# Antibody substitutions against a FluMu domain protein

The target is the Mu-like prophage FluMu N-terminal domain-containing protein from Pseudovibrio.

Target sequence: MYVKVNSTRHTVLGTFRFGCVYKVNEKDAKTRKVVKPLMEGDDAPLKRLTAKQVQAESIKYLDLTGPANEDAGEEESEEDGD

Starting antibody Fv, numbered sequentially along each chain: VH: EVQLVESGGGLVQPGGSLRLSCAASEFTISSYQMSWVRQAPGKGLEWVSVITILGTTVYADSVKGRFTISRDNSKNTLYLQMNSLRAEDTGVYYCARNRLSTIFYWGQGTLVTVSS VL: DIQMTQSPSSLSASVGDRVTITCQASQDVHDLLNWYQQKPGKAPKLLIFDAKKLRTGVPSRFSASGSGTDFTFTISSLQPEDIATYYCHQNDEIPWTFGQGTRLEIK

A model of the two together, with the target as the first chain:
Amino acid sequence: MYVKVNSTRHTVLGTFRFGCVYKVNEKDAKTRKVVKPLMEGDDAPLKRLTAKQVQAESIKYLDLTGPANEDAGEEESEEDGD
Amino acid sequence: EVQLVESGGGLVQPGGSLRLSCAASEFTISSYQMSWVRQAPGKGLEWVSVITILGTTVYADSVKGRFTISRDNSKNTLYLQMNSLRAEDTGVYYCARNRLSTIFYWGQGTLVTVSS
Amino acid sequence: DIQMTQSPSSLSASVGDRVTITCQASQDVHDLLNWYQQKPGKAPKLLIFDAKKLRTGVPSRFSASGSGTDFTFTISSLQPEDIATYYCHQNDEIPWTFGQGTRLEIK
């Protein structure tokens, strides 16, 4: 499952940062208990994206199980650009 | 390398309008969170607006309803439409590319002066 | 809104000195606190993000620490090219806010 973040939230799973997209394991019961309440209501801080939406727009996403290690510095932009 | 070049600044009277442009090179603007930050002469930095990868826009209260952030993906260009300008809007306007909502790349800025 | 208060407002130090700048947030910003350097007439540059992570290519004399509301930025041995204004910035809660800046001069 993918979620876009409309408001930063700090959770036991990690931090959902504003404007980022996260891939979360909805098969994990602990993950569902944390994420599901954050997706409820019109002004929910997390909104679901489909895998098709993520693929169609080539959206960069993060994995909370491997926290910010892929973003420890600027990405390859110093040596590789984007 | 990543480059952001702002343009469209100038002198404008109070109540006037101005559109700032930010031409991006070496990356696709629709793939990144983009923002505007301003700096009044001799003052500190003030965040103005952000547009997310998915097109969500958010504004500082001081500009909400008067400013509009947008992008044109065919021109790889970010815009800030500024309406109903006030003297306190005077400053250098920086285009910025964000990563994790942190500003990693800044343009060189364009000066906006709102004066009678 | 989260107010960011830097101390001192200005600082004069000699080459080789250890320089310390503090930043205090009016509420918990966790580790979502960044440090920027702005040289006169230039755009800001990111030095440190997420309270303590050094951006690639930034010299190791720059460091930072803290979490929650109290943050510290340090230059271990001041160099002539470090003349700038330094800003802290929180990106935990919109509106994102900057400190007032600390102007660093070499004496």

All structures and outcomes here are computed predictions, plausible but untested by experiment.

## 1. VH position 104

Threonine in place of VH Phe104, in CDR-H3, is predicted to be advantageous, and this mutant becomes the running best. Neither side chain touches the target steadily. The pose shifts: VH Gln33 now packs against target Phe18, while VH Tyr32 loses its hydrogen bond to target Lys60 and VH Leu100 leaves target Arg17. These exchanges do not readily explain the gain.

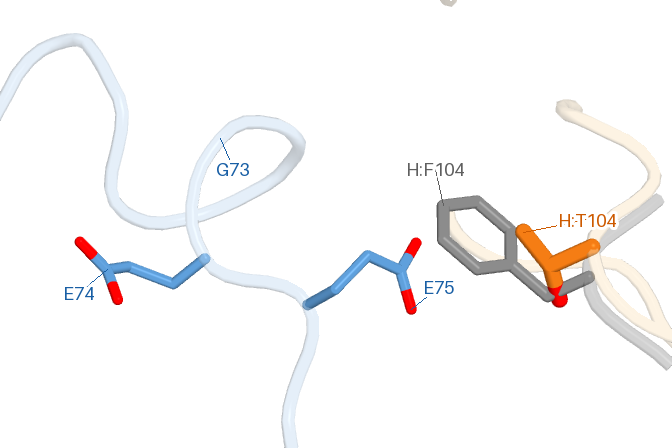
Threonine (orange) replaces VH Phe104 (gray), shown with target Gly73, Glu74 and Glu75 (blue). In every panel, a dashed line is a polar contact in that particular model; the description keeps to bonds found in a majority of the models.

## 2. VH position 52 and VL position 50

Asparagine in place of VH Thr52, with glutamate in place of VL Asp50, is a large predicted loss, leaving no reliable pose. Thr52 in CDR-H2 rests on target Phe18 and Gly19, and Asp50 in CDR-L2 forms a salt bridge with target Arg17. Either a more polar amide or a longer acid could spoil the fit.

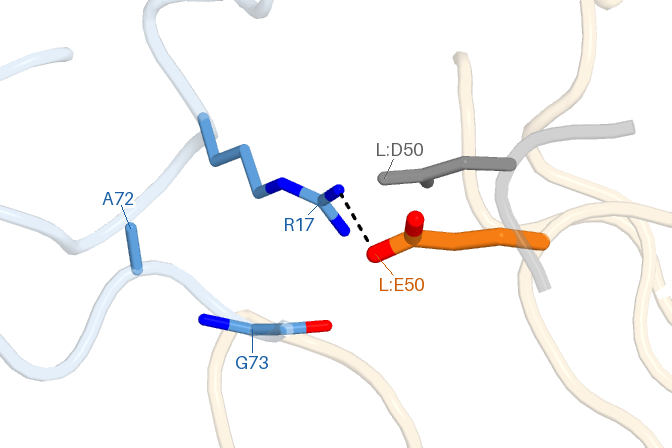
Glutamate replaces VL Asp50, shown with target Arg17, Ala72 and Gly73.

## 3. VH position 31 and VL position 30

Glutamate in place of VH Ser31 and phenylalanine in place of VL His30 are predicted to be tolerated, leaving the running best unchanged. Glu31 grazes target Lys60, where serine made no steady contact. In CDR-L1, Phe30 keeps histidine's packing on target His10 but cannot keep its hydrogen bond, and VL Asp92 stops packing there. Ring contact may be enough at position 30.

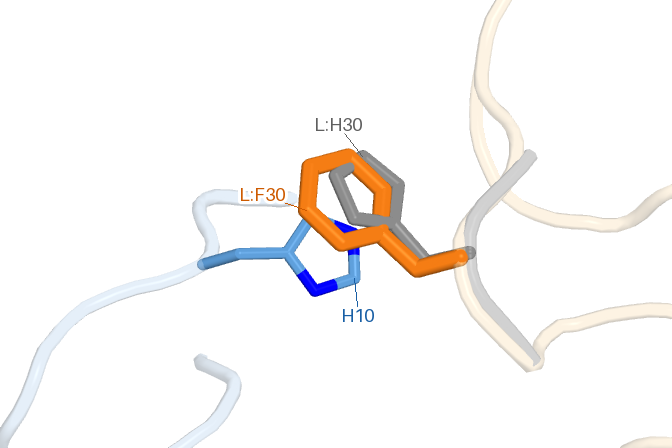
Phenylalanine replaces VL His30, shown with target His10.

## 4. VH position 102

Serine in place of VH Thr102 is strongly disfavored by the calculation, which finds no dependable pose. Thr102 only brushes target Arg17, too little to explain the loss. Its branched side chain may help hold CDR-H3 in shape.

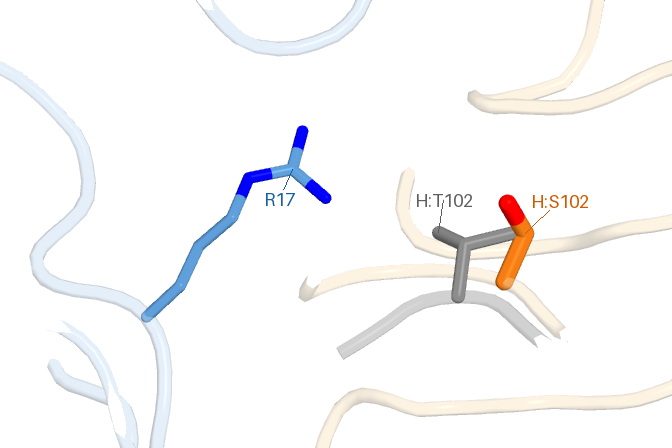
Serine replaces VH Thr102, overlaid on the earlier pose with target Arg17.

## 5. VH positions 100 and 101

Valine in place of VH Leu100, with glutamate in place of VH Ser101, is predicted to be severely damaging, and the pose becomes uncertain. Leu100 packs against target Leu62, Asp71 and Ala72, while Ser101 hydrogen-bonds to the backbone of target Phe18. Valine may reach too little, or a charged glutamate may not fit where a small hydroxyl does.

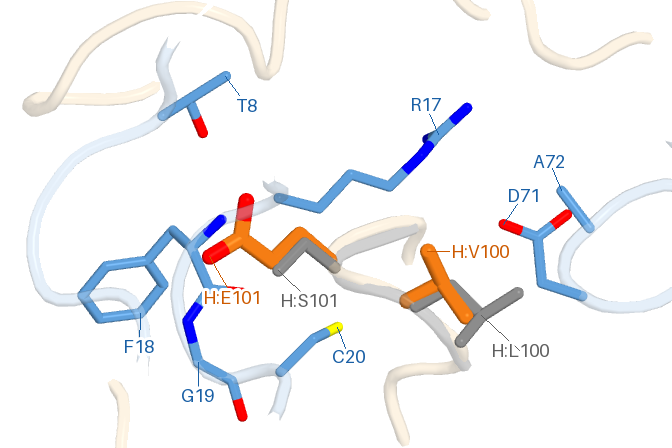
VH Val100 and Glu101 are overlaid on the earlier pose with target Arg17, Phe18, Asp71 and Ala72.

## 6. VH position 32 and VL position 32

Arginine in place of VH Tyr32 and tyrosine in place of VL Leu32 are computed to be highly unfavorable. The VH tyrosine skims target Glu76, whereas arginine brings positive charge near target Lys60. The VL tyrosine extends leucine's packing on target His10 to Thr15 and Arg17. Repulsion is a plausible cause, although the bulkier VL ring may also contribute.

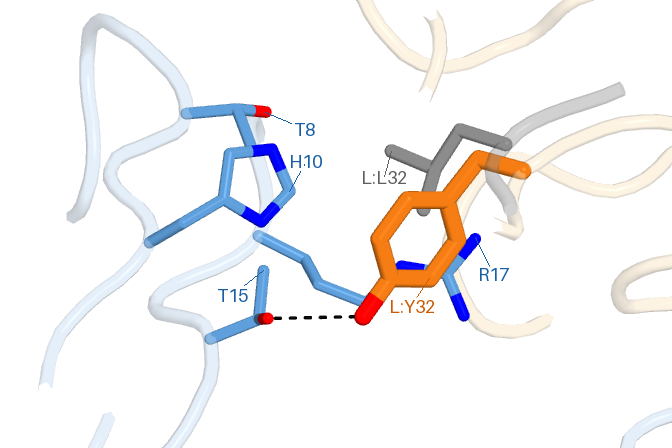
Tyrosine replaces VL Leu32, shown with target His10, Thr15 and Arg17.

## 7. VH positions 101 and 104

Valine in place of VH Ser101, with histidine in place of VH Thr104, gives a large predicted loss. Valine packs on target Arg17 but lacks serine's hydrogen bond to the target Phe18 backbone. Position 104 still has no steady contact. The pose moves, and VH Gln33 and Val50 stop packing on Phe18. The missing hydroxyl is a suspect, though this pair alone cannot establish that.

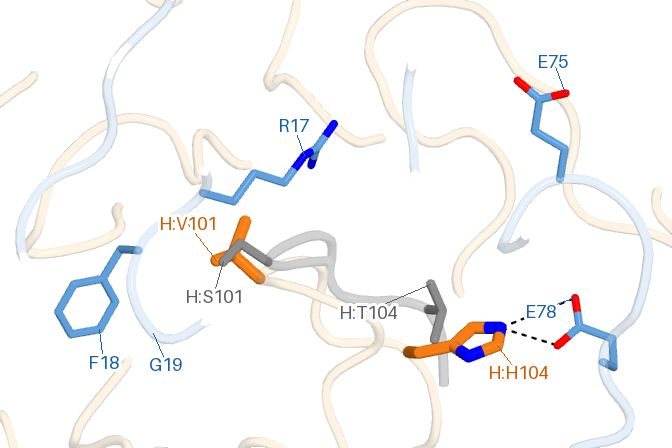
VH Val101 and His104 are shown with target Arg17, Phe18 and Glu75.

## 8. VH positions 52 and 99

Serine in place of VH Thr52 and lysine in place of VH Arg99 are computed to be neutral and are not kept. Serine trades packing on target Phe18 and Gly19 for a faint touch on Gly19. Lysine, also a hydrogen-bond donor, preserves arginine's bonds to the backbone of target Asp71 and Glu74, and packs on target Ala72 instead of Glu75 and Glu76.

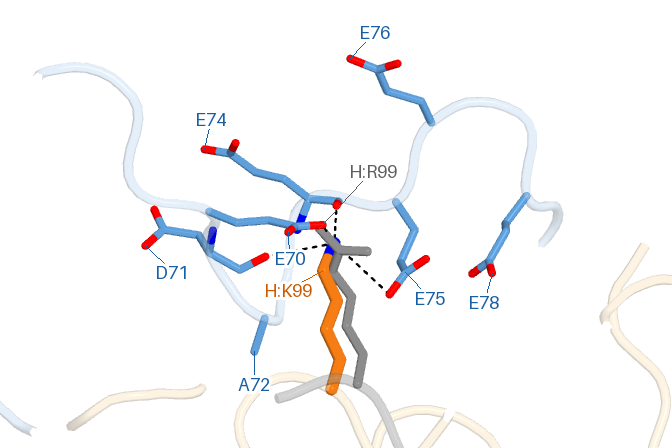
Lysine replaces VH Arg99, shown with target Asp71, Ala72, Glu74 and Glu75.

## 9. VH position 33 and VL position 92

The calculation strongly disfavors threonine in place of VH Gln33 together with arginine in place of VL Asp92, and no convincing pose emerges. Gln33 packs on target Phe18, and Asp92 in CDR-L3 packs against and hydrogen-bonds to target His10. Shortening one side chain while lengthening the other and reversing its charge could disturb both patches.

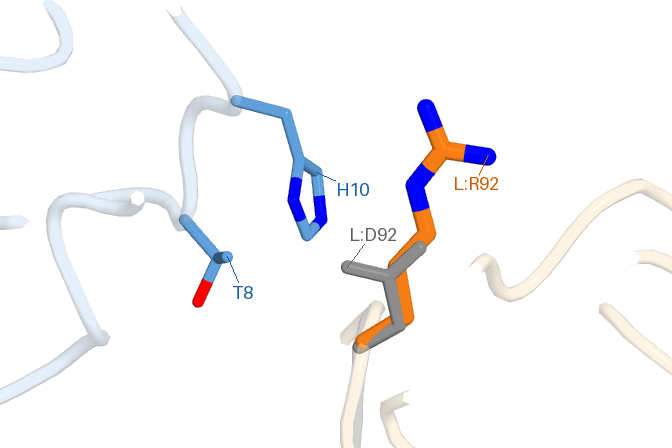
Arginine replaces VL Asp92, overlaid on the earlier pose with target Thr8 and His10.

## 10. VH position 104

Histidine in place of VH Thr104, now on its own, is predicted to be tolerated, and threonine stays. Neither contacts the target steadily, though the pose shifts and VH Arg99 gains a salt bridge with target Asp80. This points to Val101 as the likely cause of the loss in mutant 7.

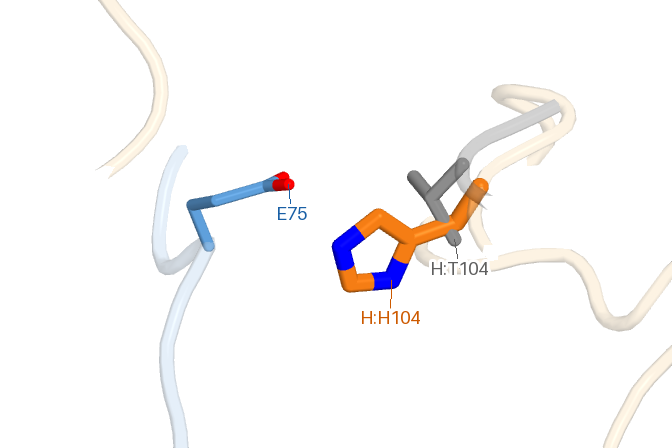
Histidine replaces VH Thr104, shown with target Glu75.

## 11. VH positions 28 and 97

Isoleucine in place of VH Thr28, with glycine in place of VH Arg97, brings no clear predicted gain or loss and is set aside. Neither position has a steady target contact before or after. The pose shifts, and VH Gln33 stops packing on target Phe18. Arg97 forms a salt bridge with target Glu75 in the starting design, but seems dispensable in the running best.

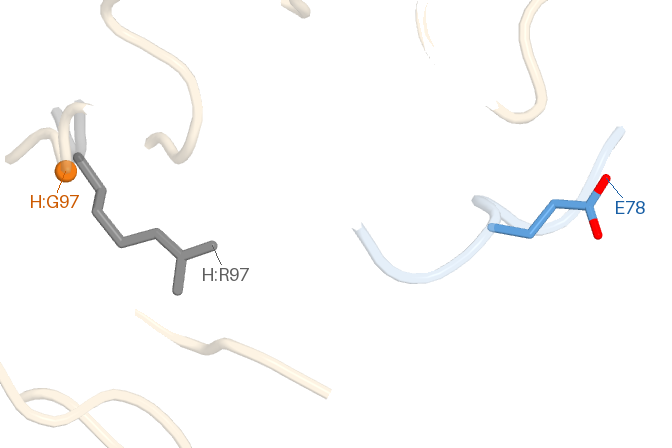
Glycine replaces VH Arg97, shown with target Glu78.

## 12. VH position 104

Tryptophan in place of VH Thr104 is computed to be neutral, so threonine remains. Tryptophan also makes no steady target contact, while VH Leu100 regains packing on target Arg17. Since such a large ring is tolerated, smaller size alone is unlikely to explain threonine's advantage over phenylalanine.

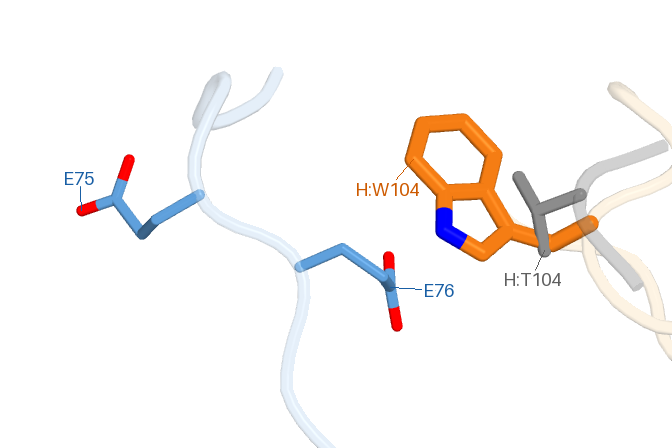
Tryptophan replaces VH Thr104, shown with target Glu75 and Glu76.

## 13. VH positions 99 and 100

Tyrosine in place of VH Arg99 and glutamine in place of VH Leu100 are favored by the calculation, and both enter the running best. Tyrosine gives up arginine's hydrogen bonds and packing along the target's acidic tail, only grazing target Leu62 and Ala72. Gln100 keeps leucine's packing on Leu62, leaves target Asp71 and Ala72, and hydrogen-bonds through its own backbone to target Arg17.

The pose shifts, restoring the bond between VH Tyr32 and target Lys60. Gripping Arg17 may be worth more than holding a probably flexible tail, but neither substitution can be credited alone.

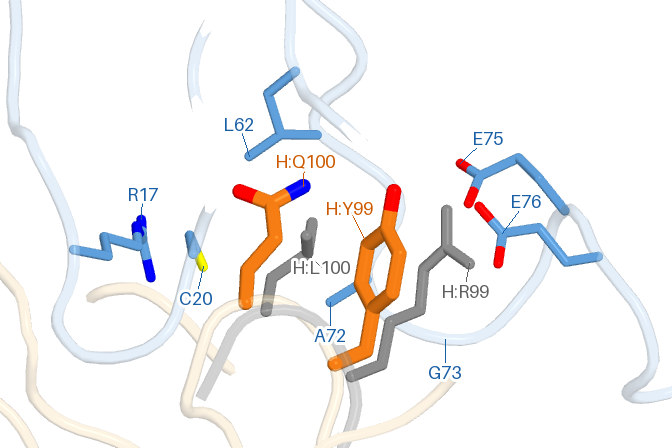
VH Tyr99 and Gln100 are shown with target Arg17, Leu62 and Ala72.

## 14. VH position 101 and VL position 55

Threonine in place of VH Ser101, with histidine in place of VL Arg55, is a predicted gain, and both are carried forward. Serine's bond to the target Phe18 backbone gives way to a hydrogen bond with target Arg17 and packing on both residues. Position 55, in CDR-L2, has no steady target contact either way.

As the pose adjusts, VH Gln100 packs on Arg17 and bonds to it through its side chain instead of its backbone. VH Leu54 moves from target Leu49 to Val21, and VH Val50 leaves Phe18. Threonine may suit this site by combining a methyl group with the hydroxyl that valine lacks, though His55 could contribute indirectly.

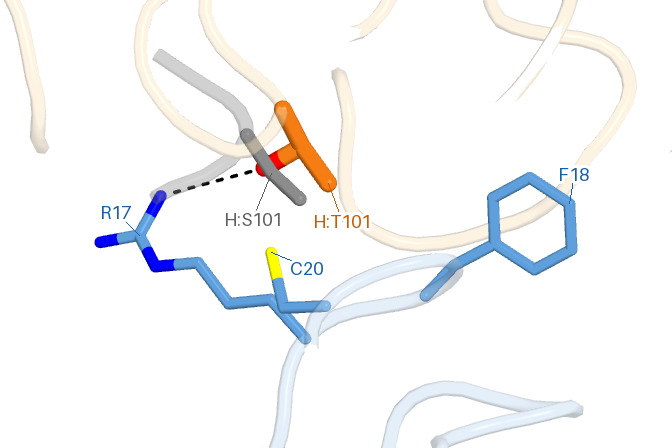
Threonine replaces VH Ser101, shown with target Arg17, Phe18 and Cys20.

## 15. VH positions 32 and 99

Phenylalanine in place of both VH Tyr32 and VH Tyr99 is predicted to be tolerated, and the running best stands. Position 32, which by now only brushes target Lys60 and Glu79, keeps a light touch on Lys60. Position 99 moves its packing from target Gly73 and Glu76 to Glu74, and in the shifted pose VL Asp92 packs on target His10. Neither hydroxyl appears essential.

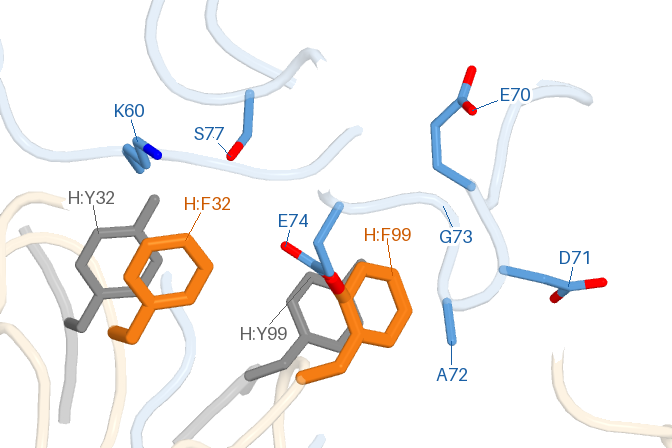
VH Phe32 and Phe99 are shown with target Lys60, Gly73 and Glu74.

## 16. VL position 96

Methionine in place of VL Trp96 is computed to be unfavorable and is dropped. Tryptophan lightly touches target Phe18, whereas methionine makes no steady contact. So faint a contact hardly explains the loss, but the rigid ring may also support the junction of VH and VL.

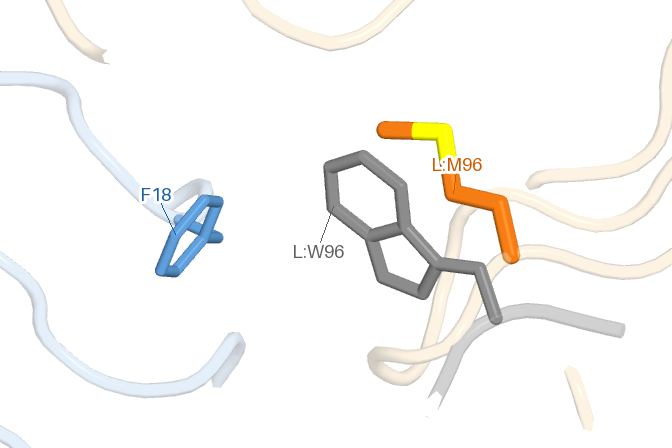
Methionine replaces VL Trp96, shown with target Phe18.

## The resulting design

Mutant 14 is the best overall, with a confidently modelled interface and a large predicted gain over the start. It carries VH Tyr99, Gln100, Thr101 and Thr104, and VL His55.

Final sequence: VH: EVQLVESGGGLVQPGGSLRLSCAASEFTISSYQMSWVRQAPGKGLEWVSVITILGTTVYADSVKGRFTISRDNSKNTLYLQMNSLRAEDTGVYYCARNYQTTITYWGQGTLVTVSS VL: DIQMTQSPSSLSASVGDRVTITCQASQDVHDLLNWYQQKPGKAPKLLIFDAKKLHTGVPSRFSASGSGTDFTFTISSLQPEDIATYYCHQNDEIPWTFGQGTRLEIK

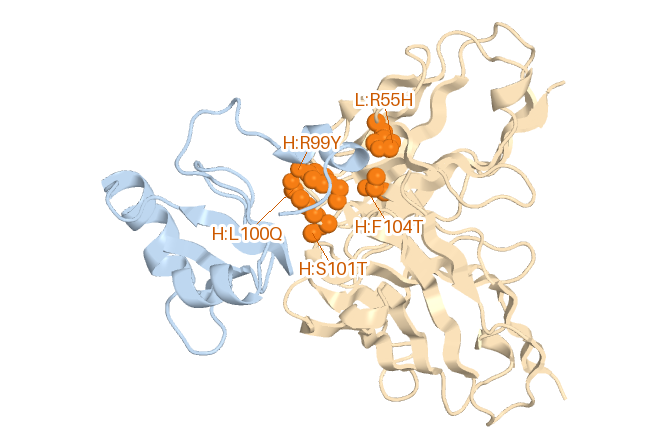
The final complex shows the target in pale blue, the antibody in pale orange and the substituted side chains as orange spheres.

## What this target wants

The predictions favor an interface centered on target Arg17 and Phe18. Arg17 takes an acid, VL Asp50, and neutral hydrogen-bonding partners, VH Gln100 and Thr101. Phe18 takes packing from VH Thr52, Val58 and Thr101 and VL Ile94, with VH Gln33 bonding to its backbone. Nearby, hydrophobic VH Leu54 covers target Lys4, Val21 and Ile59. Target His10 is held by a ring at VL position 30, along with VL Leu32 and Asp92. The acidic tail does not appear to need positive charge at VH position 99, where aromatic rings serve.

The calculation favors keeping a small hydroxyl side chain at VH position 101, threonine at VH position 102 and tryptophan at VL position 96. On the less certain evidence of paired substitutions, it also argues against positive charge near target Lys60 or His10, and against changing VL Asp50.